# A nanobody against a YunC family protein

The starting design was a 120-residue nanobody that lay against several loops and neighbouring strands of its target, a YunC family protein from Candidatus Methanomethylicales.

Target sequence: MIEISQIENLNAIGIKVSMPGAPPLILIRGTRGALFCGYLNTEVAERLGLAAAIVGGVKNFEEMLEKPVTYSTRKAIELGVKPGMSGRDALNLLI

Starting nanobody: QVQLQESGGGLVQPGGSLRLSCAASGSLLSTLVTGWYRQDPGKGRELVALITVGGSTNYAGSVKGRFTISRDNAKNTVYLEMSSLKPEDTAVYYCNARPVNPISDEDDFWGQGTQVTVSS

Co-folded model of the target and the binder:
Amino acid sequence: MIEISQIENLNAIGIKVSMPGAPPLILIRGTRGALFCGYLNTEVAERLGLAAAIVGGVKNFEEMLEKPVTYSTRKAIELGVKPGMSGRDALNLLI
Amino acid sequence: QVQLQESGGGLVQPGGSLRLSCAASGSLLSTLVTGWYRQDPGKGRELVALITVGGSTNYAGSVKGRFTISRDNAKNTVYLEMSSLKPEDTAVYYCNARPVNPISDEDDFWGQGTQVTVSS
């Protein structure tokens, strides 16, 4: 199953993909970057120059907004996204 | 299996200082994102301080300038130095460790908690 929804009243789209035998793939895409679950390869994201922050160990969009960022790419850091921020605070910097 | 053991909590007067310790076994804290959380009864846990694998730190606004997180890799221990303590800092403090890419709740490792009470 694939779930796509606008996140609250923000300029951001959440995408959740059910995975056979594994936790779901979850991301919330803003206009300048995105929150990703733990599936994101950090080395690849850095090489691509992606503005991304990892908020992993989450089952749904609500948890992704509540839990803290554990990794922020260099480009996301330039937008002010730091590890330790809630996903919500990080997302607000990526829209 | 990662095990975390907090120590250093106690009763302290306002303006006082405490040092919390989180000793780990089963994995190296240098490979994990480690943080201190605190919790009032009946409420959720609030992130207080976080230290990344690379050693970068971040703090909740309410504790900036008063609390310092650090890691001693030789002792596999993370510390929270707390100064200028206020009654509002009273809580149970928990150590947490997780990988950079957590996938499920099983990737979160928590200690048992240590009580900090700031009271005149």

Computation, rather than experiment, supplied every structure and binding outcome described here. Residues are numbered sequentially along each chain, not by an antibody scheme.

The binder's CDR3 loop made most of the contacts, reaching the target's Pro23, Gly38, Leu40, Gly56, Gly57, Thr70 and Tyr71 and forming salt bridges with Lys59 and Lys67. Val33 of the binder's CDR1 also rested on the target's Thr70. At a second patch, CDR2 and the framework residue Leu47 met the target's Pro83 and Gly84.

Each candidate carried mutations in the binder and was compared with the reference, the best design up to that point.

## The CDR3 tip and the CDR2 edge

The first candidate combined Asn101Phe and Asp105Glu in CDR3. Asn101 had hydrogen-bonded to the backbone of the target's Gly38 and Leu40, while Asp105 paired with its Lys59 and Lys67. In this variant, the binder's predicted hold on the target was far weaker. No reliable pose emerged. Phenylalanine cannot make side-chain hydrogen bonds and glutamate moves the charge outward, so either mutation could have been responsible.

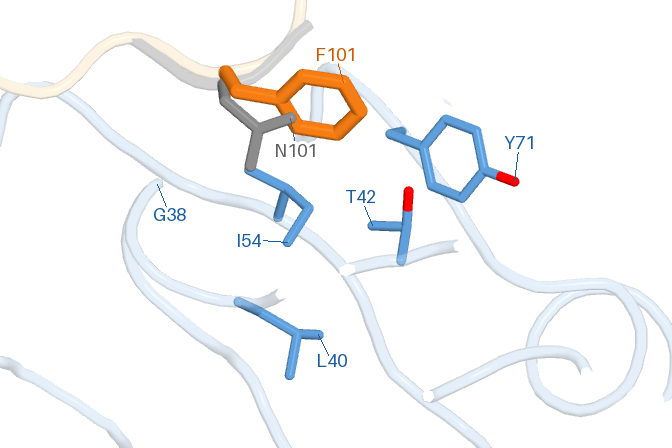
Asn101Phe near the target's Gly38, Leu40 and Ile54, with the old side chain gray, the new one orange and target residues blue. Each close-up shows one of several predicted models, with close polar atoms joined by dashes; the discussion ignores those that don't recur across predictions.

Ile103Leu altered the CDR3 residue that lay against the target's Pro23. Per the model, binding moved sharply downward, and the binder could not be placed with confidence. Leucine is as large and hydrophobic as isoleucine but branches farther from the backbone. That may have changed the loop's preferred shape, although no contacts were available to confirm it.

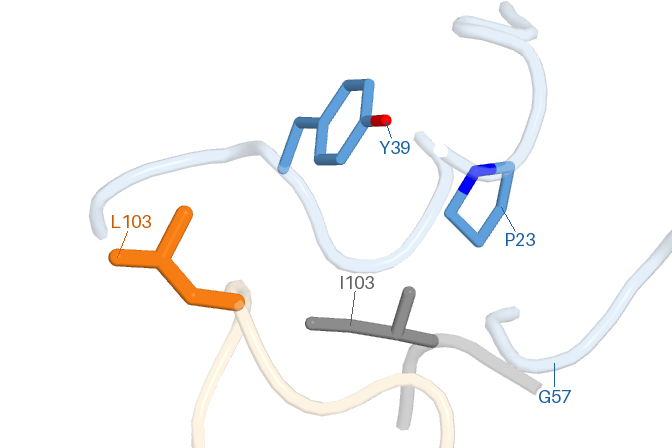
Ile103Leu laid onto the earlier design's pose, near the target's Pro23, Tyr39 and Gly57.

In CDR2, Asn58Trp replaced a side chain that hydrogen-bonded to the backbone of the target's Pro83. The predicted result was a large setback, with no dependable pose. The broad double ring of tryptophan may have fitted poorly against this target loop.

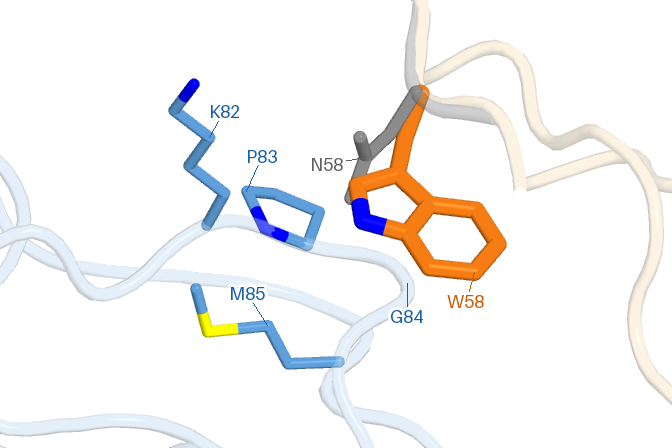
Asn58Trp laid onto the earlier design's pose, beside the target's Lys82 to Met85.

Thr52Val and Asp105Met came together. CDR2's Thr52 had touched the target's Pro83, and Asp105 had bridged to its Lys59 and Lys67. With these mutations, the computed affinity fell, and the pose was again uncertain. Methionine cannot form salt bridges, a plausible cost, but the loss of threonine's hydroxyl could also have mattered.

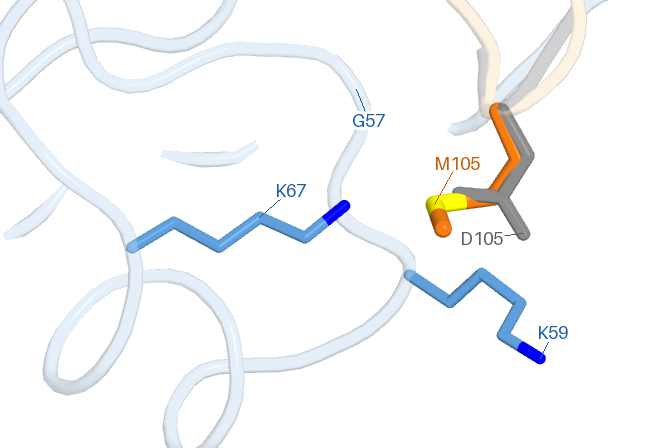
Asp105Met with the target's Gly57, Lys59 and Lys67.

## Around the target's Thr70 and Gly84

Val100Glu changed a CDR3 residue whose backbone hydrogen-bonded to the target's Thr70 and whose side chain leaned on Tyr71. This variant's modelled grip was stronger, and it became the reference. Glutamate kept both interactions and gained no salt bridge, so the contacts did not explain the improvement. Its methylene groups can lie along an aromatic ring while the charged end stays in water, which may have suited this spot.

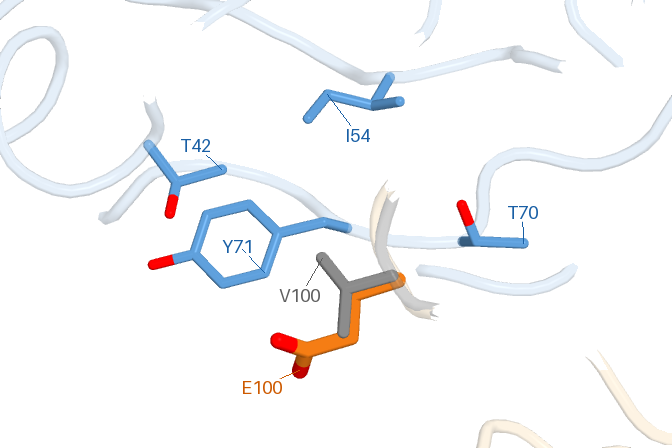
Val100Glu beside the target's Thr70 and Tyr71.

The next candidate paired Asn58Lys with Pro102Leu. Asn58 had bonded to the backbone of the target's Pro83, while CDR3's Pro102 sat on the target's Gly56 and shared a backbone hydrogen bond with Gly57. Relative to the reference, predicted binding dropped steeply, and no trustworthy pose was found. Leucine might have crowded the glycines, or lysine might have been unwelcome near the target's Lys82; the effects could not be separated.

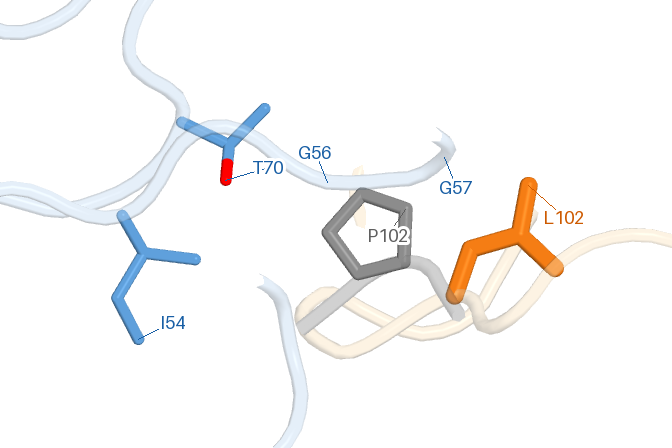
Pro102Leu near the target's Ile54, Gly56, Gly57 and Thr70.

Thr34Val and Asn58Tyr joined a CDR1 position with no steady target contact to another replacement of the asparagine bonded to the target's Pro83. The model judged the pair an improvement, and both were carried forward. Val34 still made no steady contact. Tyr58 gave up the hydrogen bond and lay on the target's Gly84, while the binder's Leu47 gained contact with Pro68 and its Leu50 lost contact with Pro83.

Glycine leaves its backbone exposed to a flat ring, and tyrosine perhaps fitted where the broader tryptophan had not. An indirect contribution from Val34 remained possible.

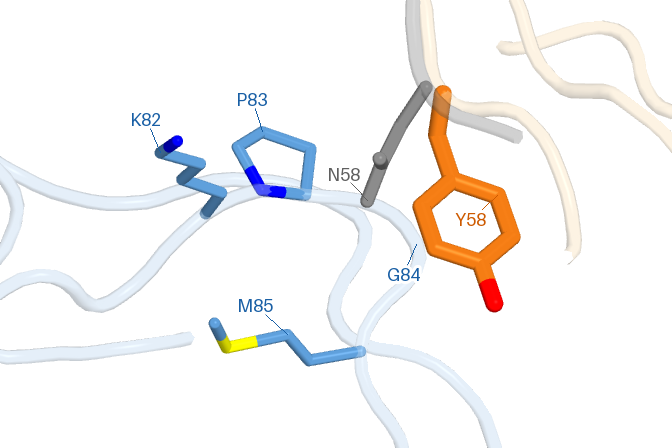
Asn58Tyr beside the target's Lys82, Pro83, Gly84 and Met85.

Arg98Gln and Asp108Glu changed the two flanks of CDR3. Arg98 had rested on the target's Thr70, and Asp108 had no consistent partner. The expected affinity rose, making this the new reference. Gln98 stayed on Thr70, and Glu108 formed a salt bridge with the target's Lys67, which the binder's Asp105 released. The binder's Leu50 returned to Pro83, and its Asn101 lost the hydrogen bond to Leu40.

Glutamate's extra reach and the removal of a positive charge could both have suited a surface bearing lysines, but neither mutation was tested alone.

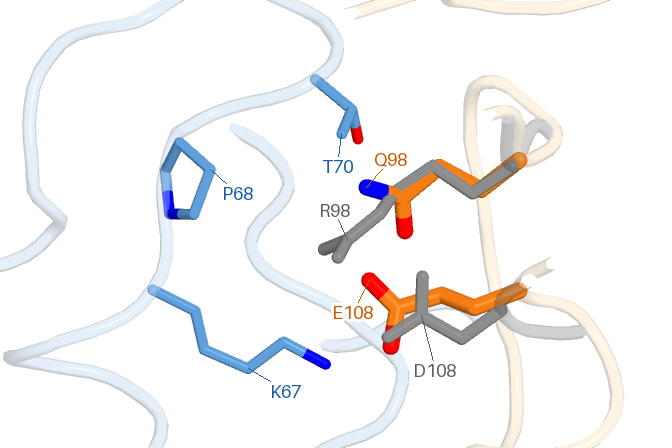
Arg98Gln and Asp108Glu with the target's Lys67, Pro68 and Thr70.

## The target's glycines, Pro83 and Tyr71

Asn101Lys replaced a residue that now nestled against the target's Gly38 and Ile54. The binder's predicted hold was essentially unchanged, and the reference was kept. Lysine preserved those contacts and also reached the target's Thr42, without evident benefit. The position apparently accepted a long, flexible polar side chain.

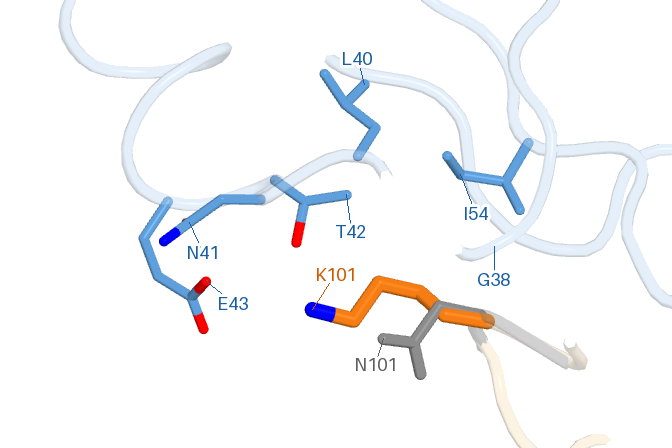
Asn101Lys among the target's Gly38, Thr42 and Ile54.

Pro102Ala removed the ring that sat on the target's Gly56, next to the backbone hydrogen bond with Gly57. Modelled binding moved neither up nor down to any real degree, so proline stayed. Alanine maintained both interactions, suggesting that a small residue with a well-placed backbone was sufficient.

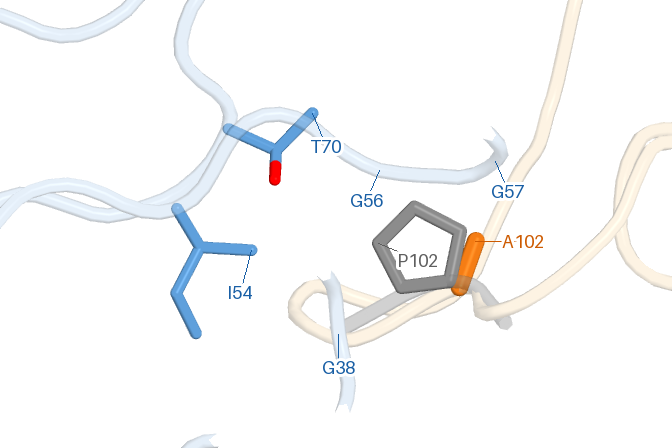
Pro102Ala near the target's Gly38, Gly56 and Gly57.

Thr52Ser took a methyl group from the CDR2 residue touching the target's Pro83. The prediction was an improvement, and this candidate became the reference. Serine still touched Pro83, and the binder's Leu50 now reached Gly84 as well. The smaller side chain probably let CDR2 settle more snugly on the target loop.

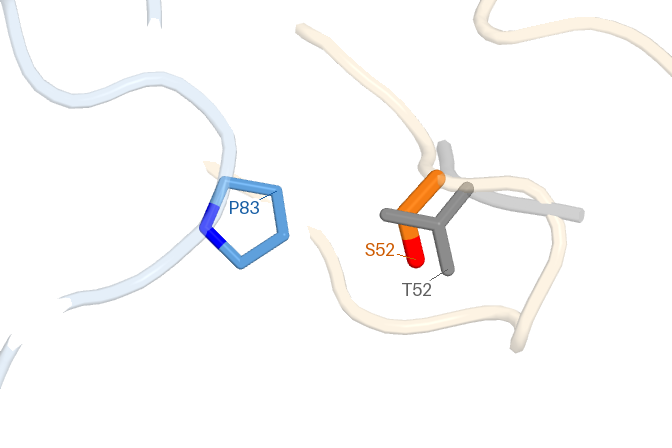
Thr52Ser beside the target's Pro83.

Leu50Ile was then combined with Glu100Ser. CDR2's Leu50 had covered the target's Pro83 and Gly84, while Glu100 engaged its Thr70 and Tyr71. The computed affinity fell greatly, and neither mutation was kept. Ile50 only grazed its partners, whereas Ser100 retained the backbone hydrogen bond and the Tyr71 contact. Poorer packing by the differently branched isoleucine was the visible change, but losing glutamate, earlier favored over valine, may also have hurt.

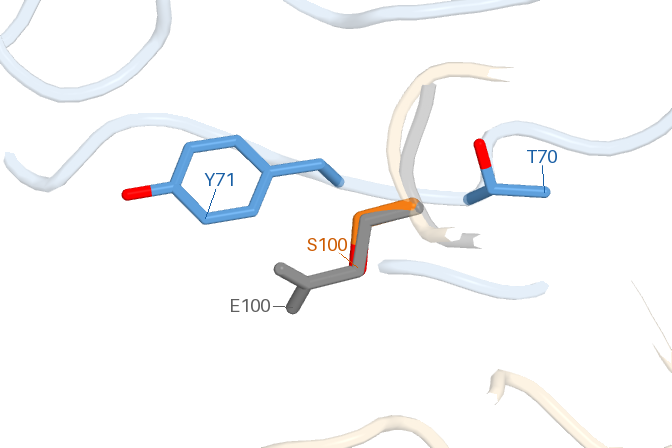
Glu100Ser beside the target's Thr70 and Tyr71.

## CDR3 packing, Lys67 and the Pro83 loop

Ile103Pro changed a side chain that by now touched both Pro23 and Tyr39 of the target. The variant's predicted hold was about the same, and isoleucine was retained. Proline merely brushed Pro23, while the binder's Asn101 recovered its hydrogen bond to the target's Leu40 backbone, perhaps offsetting the lost packing. Since leucine had fared badly in the starting design, loop shape may have mattered more here than hydrophobic bulk.

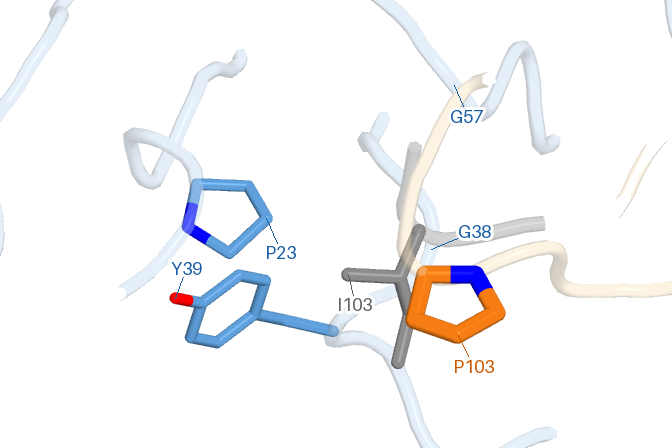
Ile103Pro with the target's Pro23, Gly38, Tyr39 and Gly57.

Ser52Asn and Glu108Phe altered, respectively, the contact with the target's Pro83 and the salt bridge to its Lys67. Per the model, binding went far downward from the reference. Asn52 scarcely reached Pro83, the binder's Leu50 lost Gly84, and Phe108 lay on the target's Gly57 in place of the salt bridge. Both patches were disturbed, and either the looser CDR2 fit or the missing charge could have dominated.

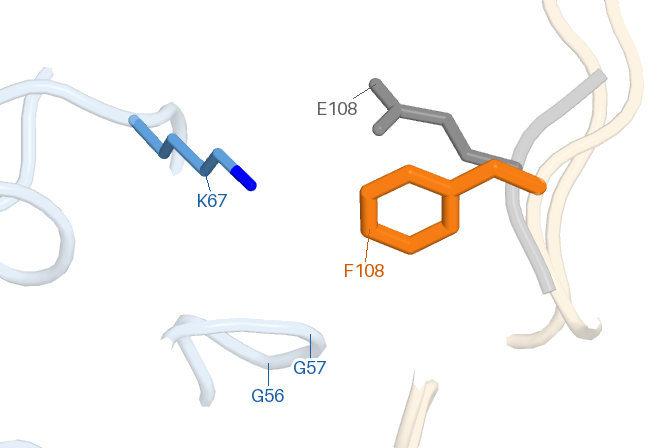
Glu108Phe near the target's Gly56, Gly57 and Lys67.

Pro102Tyr replaced a residue that rested on the target's Gly56 and now shared backbone hydrogen bonds with both Gly38 and Gly57. This was a predicted setback. Tyrosine lay across Gly56 and Gly57 and kept the Gly57 bond, but the Gly38 bond disappeared, as did the salt bridge between the binder's Glu108 and the target's Lys67. The large ring likely displaced neighbouring interactions, consistent with alanine being tolerated and the leucine-containing candidate faring poorly.

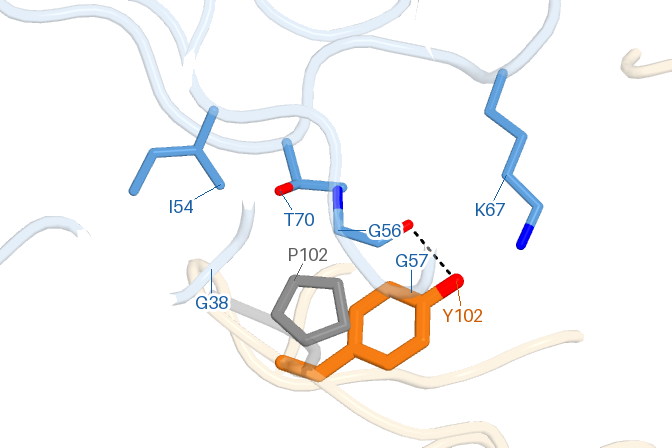
Pro102Tyr among the target's Gly38, Gly56, Gly57 and Lys67.

Ser52Thr and Tyr58Asn restored the original CDR2, replacing the residues that lay on the target's Pro83 and Gly84. With them, the expected affinity fell, and the reference stood. Thr52 touched Pro83, and Asn58 regained its hydrogen bond to that residue's backbone. The result supported serine and tyrosine as a pair, but did not isolate tyrosine, since threonine alone had already ranked below serine.

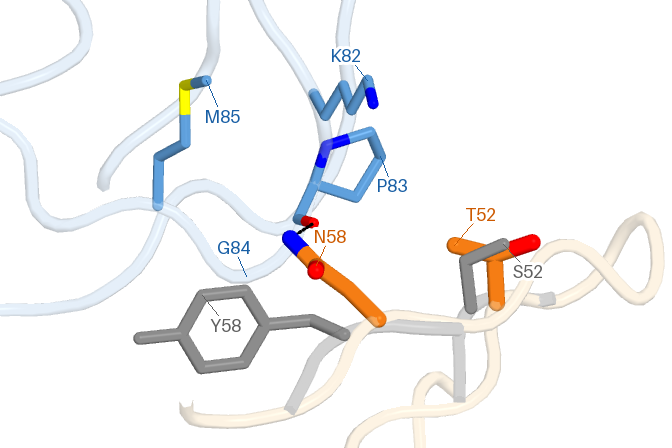
Tyr58Asn and Ser52Thr beside the target's Lys82 to Met85.

## What the predictions favor

The best design overall was the Thr52Ser candidate, carrying Thr34Val, Thr52Ser, Asn58Tyr, Arg98Gln, Val100Glu and Asp108Glu. It was predicted to bind far better than the starting nanobody, with a confidently modelled interface.

Final nanobody: QVQLQESGGGLVQPGGSLRLSCAASGSLLSTLVVGWYRQDPGKGRELVALISVGGSTYYAGSVKGRFTISRDNAKNTVYLEMSSLKPEDTAVYYCNAQPENPISDEDEFWGQGTQVTVSS

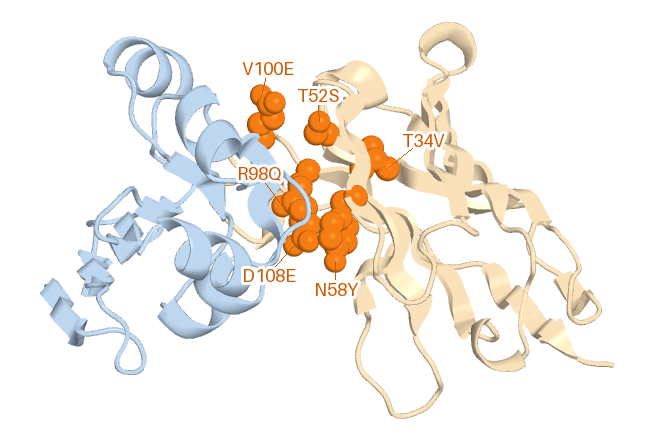
The whole final complex, with the target pale blue, the binder pale orange and side chains that differ from the start as orange spheres.

Against the target's Pro68, Pro83 and Gly84, the predictions favored close packing by the binder's Leu47 and Leu50, a small serine at 52 and, less certainly, tyrosine at 58. Around the target's Thr70 and Tyr71, the best design used Val33, Gln98 and Glu100, with glutamate preferred to valine at 100.

At the CDR3 tip, the model favored a small residue at 102, proline or alanine, with its backbone bonded to the target's Gly57. It accepted asparagine or lysine at 101 and isoleucine or proline at 103. Acidic side chains at 105 and 108 met the target's Lys59 and Lys67, though their value was tested only in combinations.

The clearest things to avoid were tryptophan at 58, leucine at 103 and a bulky ring at 102. Paired mutations also argued, more tentatively, against phenylalanine at 101, isoleucine at 50, anything larger than serine at 52, and removing either acidic partner of the target's lysines.